# Mutating a minibinder against a cystatin domain-containing protein

The target is a cystatin domain-containing protein from Nicotiana attenuata.

Target sequence: MRIARSGTSITGSGMRARLGFDISVHPGASFMASIAQLRSYLKNPKEKQIYTELCNLVIGIFNSQNPKEYEFVEIVKVNASFAAGTWFYFTFQARDTDDAVKIFQALVWDGINGTRKVEFCRLKKFIK

Starting binder sequence: SIDFSGIDIKGMSVKELKKILLPMLKQFMKENGVTNEDLGVDVDDLEKADLDAETLKTAINFMRAVLKAPASNKKSKTRLVSRLANYLKD

Structure prediction before any mutation:
Amino acid sequence: MRIARSGTSITGSGMRARLGFDISVHPGASFMASIAQLRSYLKNPKEKQIYTELCNLVIGIFNSQNPKEYEFVEIVKVNASFAAGTWFYFTFQARDTDDAVKIFQALVWDGINGTRKVEFCRLKKFIK
Amino acid sequence: SIDFSGIDIKGMSVKELKKILLPMLKQFMKENGVTNEDLGVDVDDLEKADLDAETLKTAINFMRAVLKAPASNKKSKTRLVSRLANYLKD
């Protein structure tokens, strides 16, 4: 699986990707159709395992495309949009080789046909 | 079987939306041999869940896609419906 970035839909994809990670700041726009924070995985080990597997896939792909390597630490937040599958907006921590923990954002598709696709993974800018 | 694809849900109340969503879930369960235990939730409990209309419309549109998808995707469909149902129960 490769990280897919939509260069041809930069404006639409970029705004949706940004707002989908922080829905408490930008509620209710029509193009932001029903993105909701998922908390059920905290009580559901099967879902938590799936989300962890997806984040490990993401960071593995990120490492293969970047000079610095990171190791997954934990999920910070999961937002989702329900469609013919689930678009996951993962916010997670990963540790670099210098033992520094960074925040990552990834948009991942878990499709109804079993297909999984990483749309992008990015290092979140440091926020105080 | 019931065809849910043509129903206009835009102006519907929470009660009306639940009357569409719950039969959709039950139809999925019947067609795929899926039980409440498989989903991890009793779908009848969703009748009393505190849900808003936008969440219910999203769930209905999601279930439309699930019901339309090929039967060959049964395991993935069940996993996704379980995810939705557990989210709605929360």

All structures and effects described here are computational predictions, not measurements.

## Mutant 1

Problem: What is the likely effect of mutating the binder's Tyr87 to Met?

Solution: Likely a loss in binding, so Tyr87 stays. On helix 4, its ring rests against target Ala36, Leu38 and Phe82. The slimmer Met keeps Leu38 and Phe82 but misses Ala36, and probably covers this patch less well.

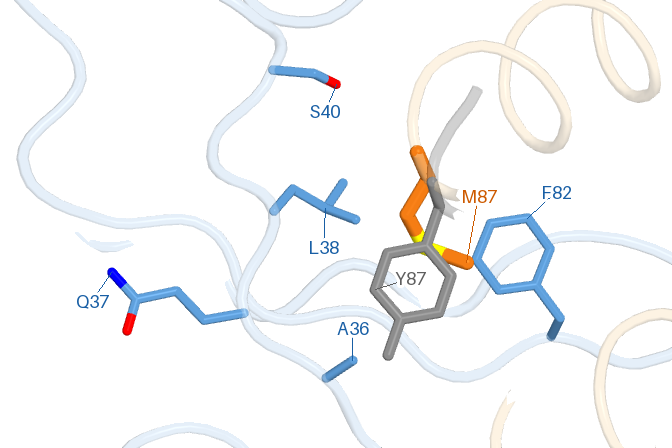
Tyr87 to Met near target Ala36, Leu38 and Phe82, with the old side chain gray, the new one orange and target residues blue. Throughout, dashed lines are the polar contacts of just the one model drawn; the text goes by what most predictions agree on, which may be fewer bonds.

## Mutant 2

Problem: Predict how binder Arg83 to Glu affects complex formation.

Solution: Complex formation is predicted to be disfavoured, and Arg83 stays. This helix 4 arginine forms salt bridges with target Glu47 and Asp110. Glu still hydrogen-bonds to target Thr86, but loses the bridges and the packing on Phe82. Its negative charge near Asp110 is probably repelled.

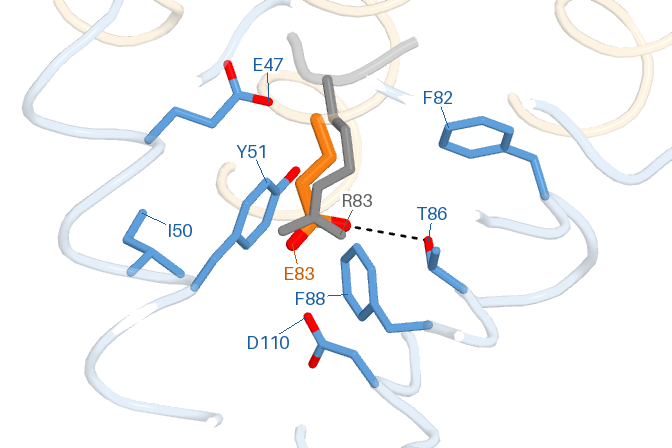
Arg83 to Glu near target Glu47, Thr86 and Asp110.

## Mutant 3

Problem: Is there any binding benefit from binder Phe62 to Tyr?

Solution: None. It is a predicted liability and is dropped. Both rings pack from helix 3 against target Phe82 and Ala83, so the contacts do not explain the loss. The added hydroxyl may suit this nonpolar spot poorly.

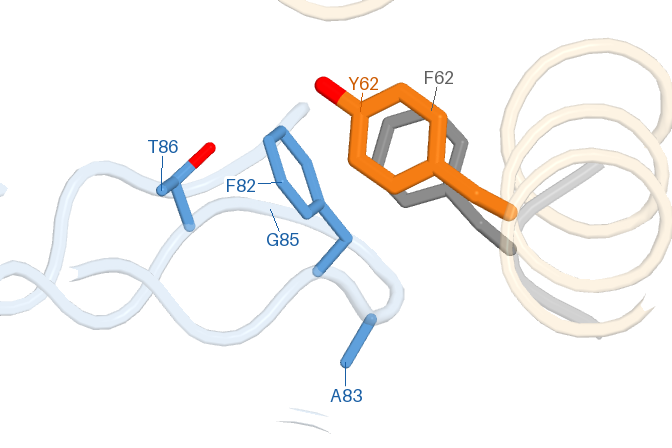
Phe62 to Tyr near target Phe82 and Ala83.

## Mutant 4

Problem: Suppose the binder carried Ala65 to Asn and Asn73 to Tyr. Would it bind more poorly?

Solution: No, it is predicted to bind better, and becomes the best design so far. Position 65 on helix 3 still touches target Ala84, and loop position 73 still touches target Asn113. The larger side chains may bury more surface, but neither can be credited alone.

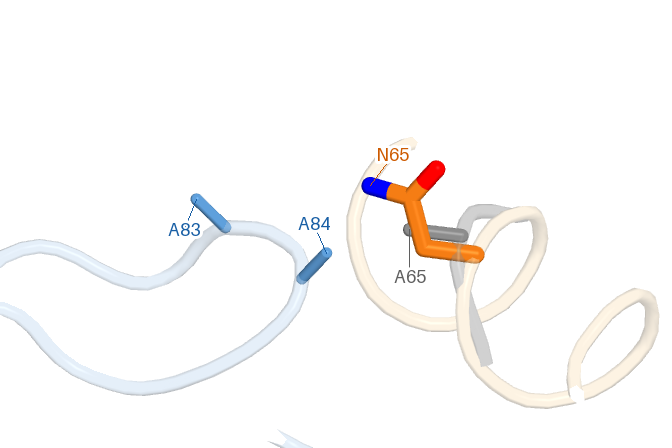
Ala65 to Asn near target Ala83 and Ala84.

## Mutant 5

Problem: Briefly, what do binder Leu84 to Lys and Asp90 to Arg do to binding?

Solution: They are predicted to impair it severely, and both are dropped. No reliable complex emerges. Leu84 on helix 4 lies against target Phe82, while the terminal Asp90 only grazes target Arg39 and Ser40. Putting a charge against Phe82 is a plausible cause, though not an isolated one.

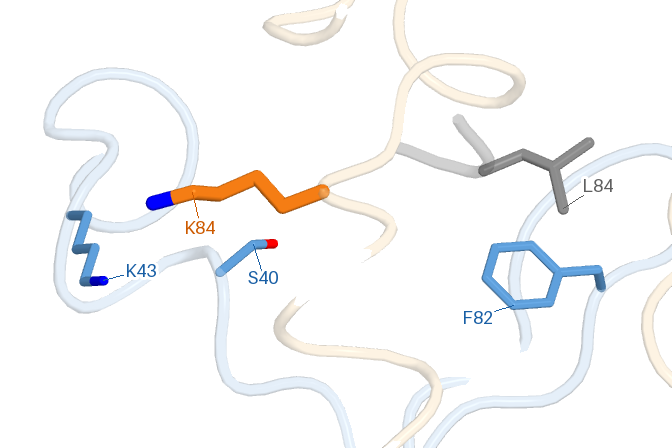
Leu84 to Lys, overlaid on the earlier pose, near target Lys43 and Phe82.

## Mutant 6

Problem: Does binder Arg83 to Ala give better affinity than the best design so far has?

Solution: Yes, better predicted affinity, and Ala83 is carried forward. It gives up the salt bridges to target Glu47 and Asp110 and only brushes Tyr51 and Phe82. Elsewhere, binder Asn65 and Ser76 gain hydrogen bonds to the backbone of target Ala83 and Gly114, respectively. The small, neutral side chain may let the binder settle differently, without the repulsion Glu would bring.

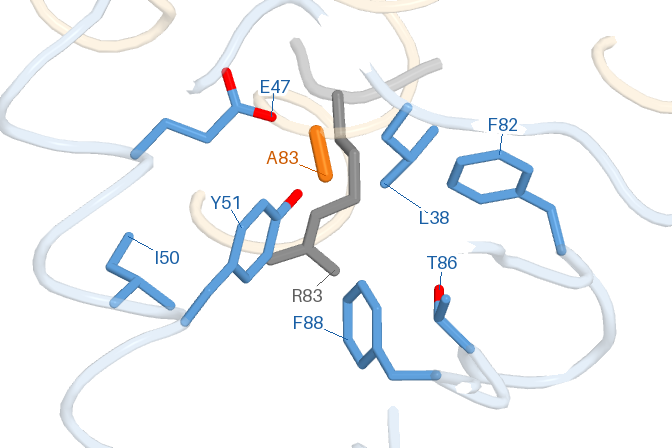
Arg83 to Ala near target Glu47, Tyr51 and Phe82.

## Mutant 7

Problem: What is the likely effect of binder Leu80 to Gln?

Solution: Likely a large loss in binding, so Leu80 stays. From helix 4, it packs against target Gly85, Asp110, Gly111 and Ile112. Gln adds hydrogen bonds to target Thr86, Asp110 and Gly111, but loses Gly85, and binder Ser76 trades its bond to target Gly114 for one to Gly111. In this setting, the new bonds may not repay the cost of burying a polar group.

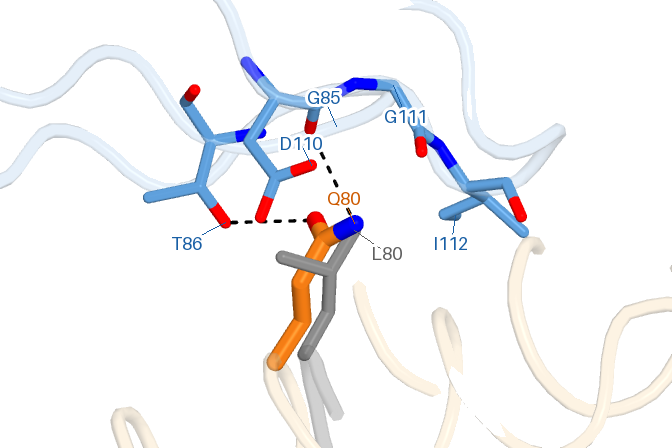
Leu80 to Gln near target Thr86, Asp110 and Gly111.

## Mutant 8

Problem: Predict how binder Ala69 to Pro, Tyr73 to Met, Asn86 to Tyr and Asp90 to Glu affect complex formation.

Solution: It is predicted to be strongly disfavoured, and none is kept. Beforehand, loop residues Ala69 and Tyr73 lie by target Ile112, Asn86 skims target Asn44, and Asp90 hydrogen-bonds to the backbone of target Ser40. Proline could distort the loop, but without a dependable model of the complex the cause stays open.

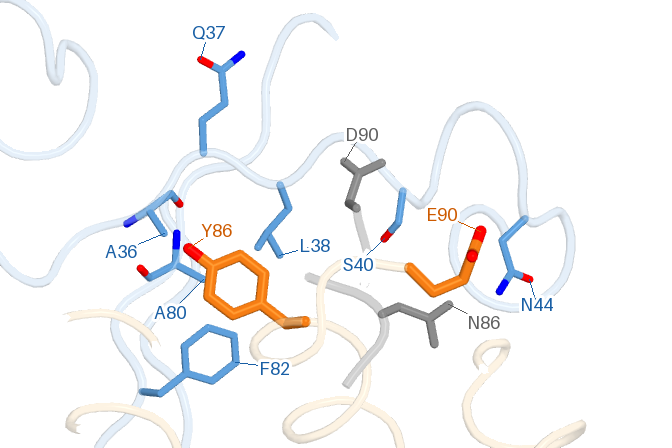
Asn86 to Tyr and Asp90 to Glu, overlaid on the earlier pose, near target Ser40 and Asn44.

## Mutant 9

Problem: Is there any binding benefit from binder Asn65 to Val, Arg79 to Glu, Leu80 to Lys and Tyr87 to Leu?

Solution: None. The set is a major predicted liability, gives no trustworthy placement, and is discarded. Glu79 would put a negative charge where Arg pairs with target Asp110, and Lys80 a positive one against target Ile112. Val65 cannot make Asn's side-chain hydrogen bond, and Leu87 lacks the ring. Any of these could contribute.

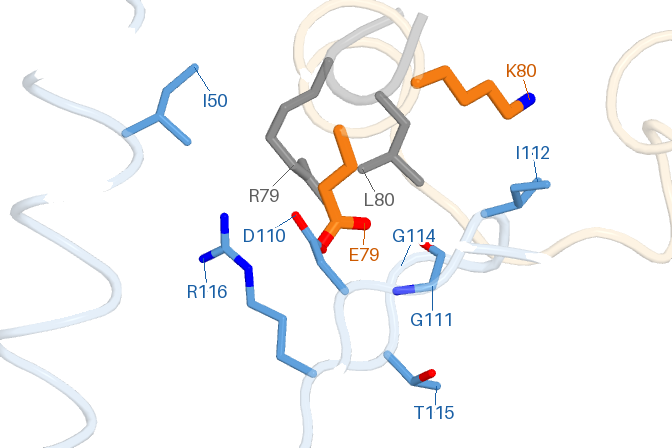
Arg79 to Glu and Leu80 to Lys, overlaid on the earlier pose, near target Ile50, Asp110 and Ile112.

## Mutant 10

Problem: Suppose binder Asn86 to Arg were present. Would binding be poorer?

Solution: No, it is predicted to be about as good as before, and Asn86 stays. Asn makes only glancing contact from helix 4, whereas Arg hydrogen-bonds to target Asn44 and forms a salt bridge with Glu47. Competition from water may cancel the gain.

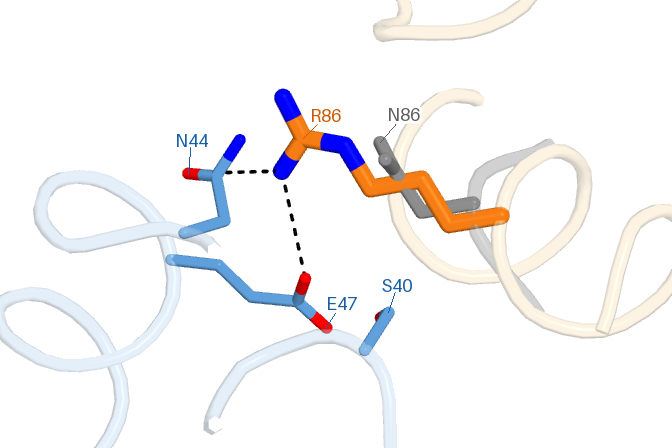
Asn86 to Arg near target Ser40, Asn44 and Glu47.

## Mutant 11

Problem: Briefly, how do binder Lys77 to Pro and Ala83 to Arg affect binding?

Solution: They greatly impair predicted binding, leaving no credible complex, and are not kept. Lys77 only brushes target Ile112, but it sits in helix 4, which proline could disrupt. Restoring Arg83 alone would recreate mutant 4, which does dock in the model, so proline is the main suspect.

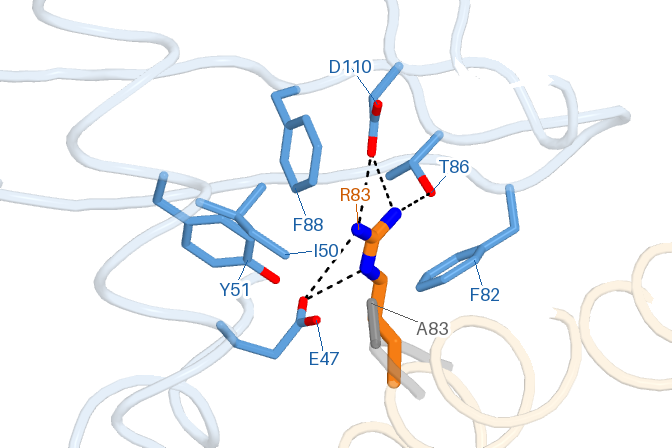
Ala83 to Arg near target Glu47, Phe82 and Asp110.

## Mutant 12

Problem: Do binder Lys77 to Glu and Tyr87 to Arg give better affinity than the best design so far has?

Solution: No, far poorer predicted affinity, and both are dropped. The binder cannot be placed with confidence. Arg87 would bring a charge to the nonpolar target Ala36 and Leu38, while Glu77 reverses a charge beside target Ile112. Their effects cannot be separated.

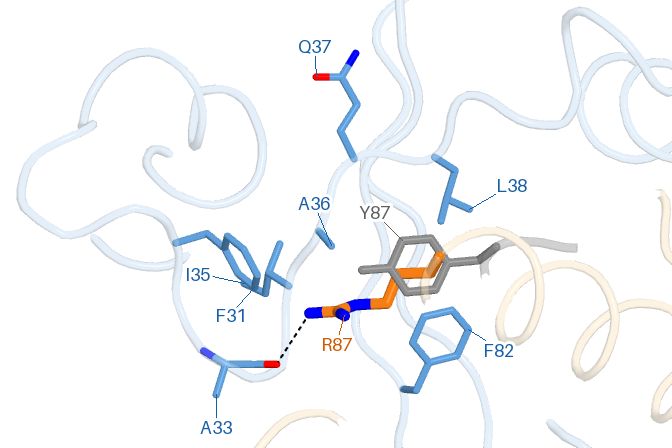
Tyr87 to Arg near target Ala36, Leu38 and Phe82.

## Mutant 13

Problem: What is the likely effect of binder Gly40 to Glu, Leu80 to Gln, Ala83 to Arg and Tyr87 to His?

Solution: Likely a gain in binding, making this the best design so far. In a loop, Glu40 reaches where Gly cannot, hydrogen-bonding to target Asn44 and pairing with Lys46. Arg83 recovers its salt bridges to target Glu47 and Asp110. His87 keeps target Leu38 but loses Ala36.

Gln80 makes the same hydrogen bonds as in mutant 7, now while retaining contact with target Gly85. Its value may depend on neighbours such as Arg83, although no single mutation can claim the gain.

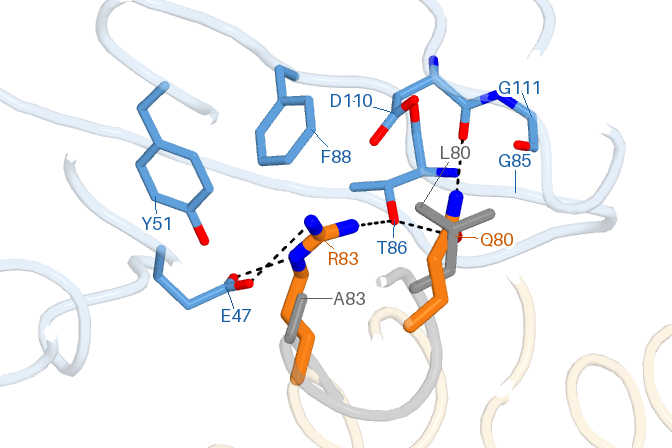
Leu80 to Gln and Ala83 to Arg near target Glu47, Thr86, Asp110 and Gly111.

## Mutant 14

Problem: Predict how binder Asn65 to Val and Tyr73 to Gln affect complex formation.

Solution: It is predicted to be disfavoured, so Asn65 and Tyr73 stay. Val65 still touches target Ala84, and Gln73 keeps target Asn113 while adding Ile112. Binder Ala69 loses target Ile112 and Arg83 loses target Leu38, but other contacts form, leaving no clear explanation.

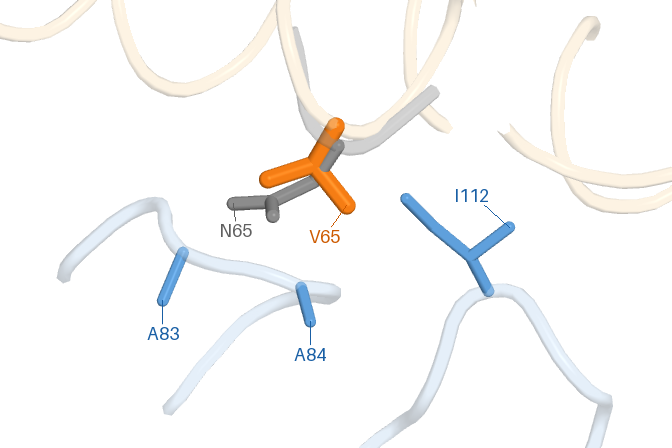
Asn65 to Val near target Ala83, Ala84 and Ile112.

## Mutant 15

Problem: Is there any binding benefit from binder Thr58 to Ile, Ala71 to Lys, Gln80 to Leu and Ser82 to Ala?

Solution: None. They are a predicted liability and are not adopted. Ile58 on helix 3 loses Thr's hydrogen bond to target Ser34, and Leu80 loses Gln's bonds to target Thr86, Asp110 and Gly111. Positions 71 and 82 make little or no contact, so the lost bonds are the likelier cause.

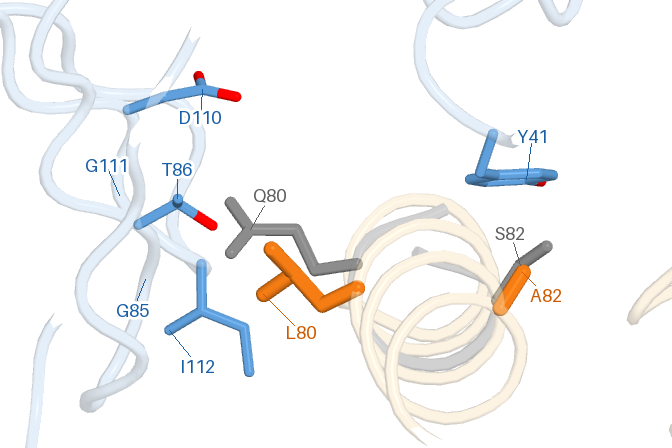
Gln80 to Leu and Ser82 to Ala near target Tyr41, Thr86 and Asp110.

## Mutant 16

Problem: Suppose binder Glu54 to Val and Phe62 to Leu were present. Would binding be poorer?

Solution: No, it is expected to be about as good, and the best design so far stands. On helix 3, Val54 packs against target Ser34, which Glu only grazes. Leu62 keeps target Phe82 but loses Gly85 and Ile112, while binder Thr58 gains Phe82. These changes may offset each other.

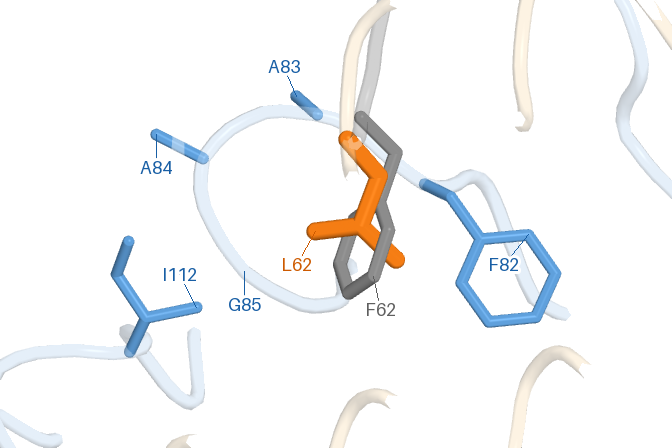
Phe62 to Leu near target Phe82, Gly85 and Ile112.

## What the predictions favour

Mutant 13 is the best design overall, predicted to bind far better than the start. It carries Gly40 to Glu, Ala65 to Asn, Asn73 to Tyr, Leu80 to Gln and Tyr87 to His, with the original Arg83 restored.

Final binder sequence: SIDFSGIDIKGMSVKELKKILLPMLKQFMKENGVTNEDLEVDVDDLEKADLDAETLKTAINFMRNVLKAPASYKKSKTRQVSRLANHLKD

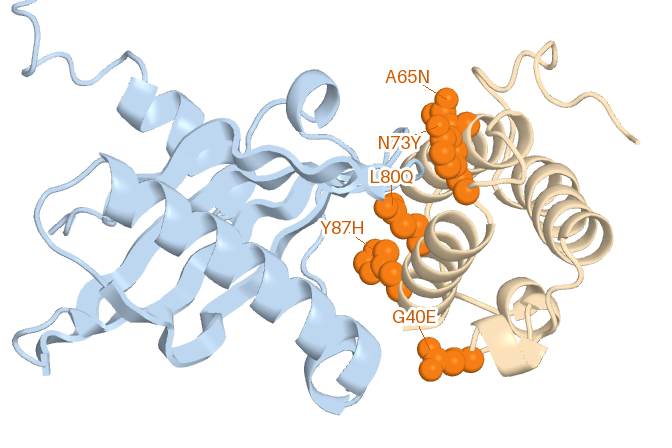
The final complex, with the target pale blue, the binder pale orange and side chains that differ from the start as orange spheres.

The predictions favour nonpolar cover for target Phe82 and Ile112, supplied by binder Phe62, Val66, Ala69 and Leu84. Binder Asn65 and Tyr73 are favoured as a pair, and position 87 appears to suit a ring beside target Leu38.

The polar contacts seem to work as a set. Binder Arg79 and Arg83 face the acidic patch of target Glu47 and Asp110, Ser76 and Gln80 bond to the target backbone around Gly111, and Glu40 pairs with target Lys46. Context matters: with Leu80, Ala beats Arg at 83, and Gln80 is favoured only alongside the other mutations of mutant 13.

The predictions argue against Glu at binder position 83, Tyr at 62 and Met at 87. Less certainly, since these come only in combinations, they argue against proline in helix 4, a negative charge at 79 and positive charges at 80, 84 or 87.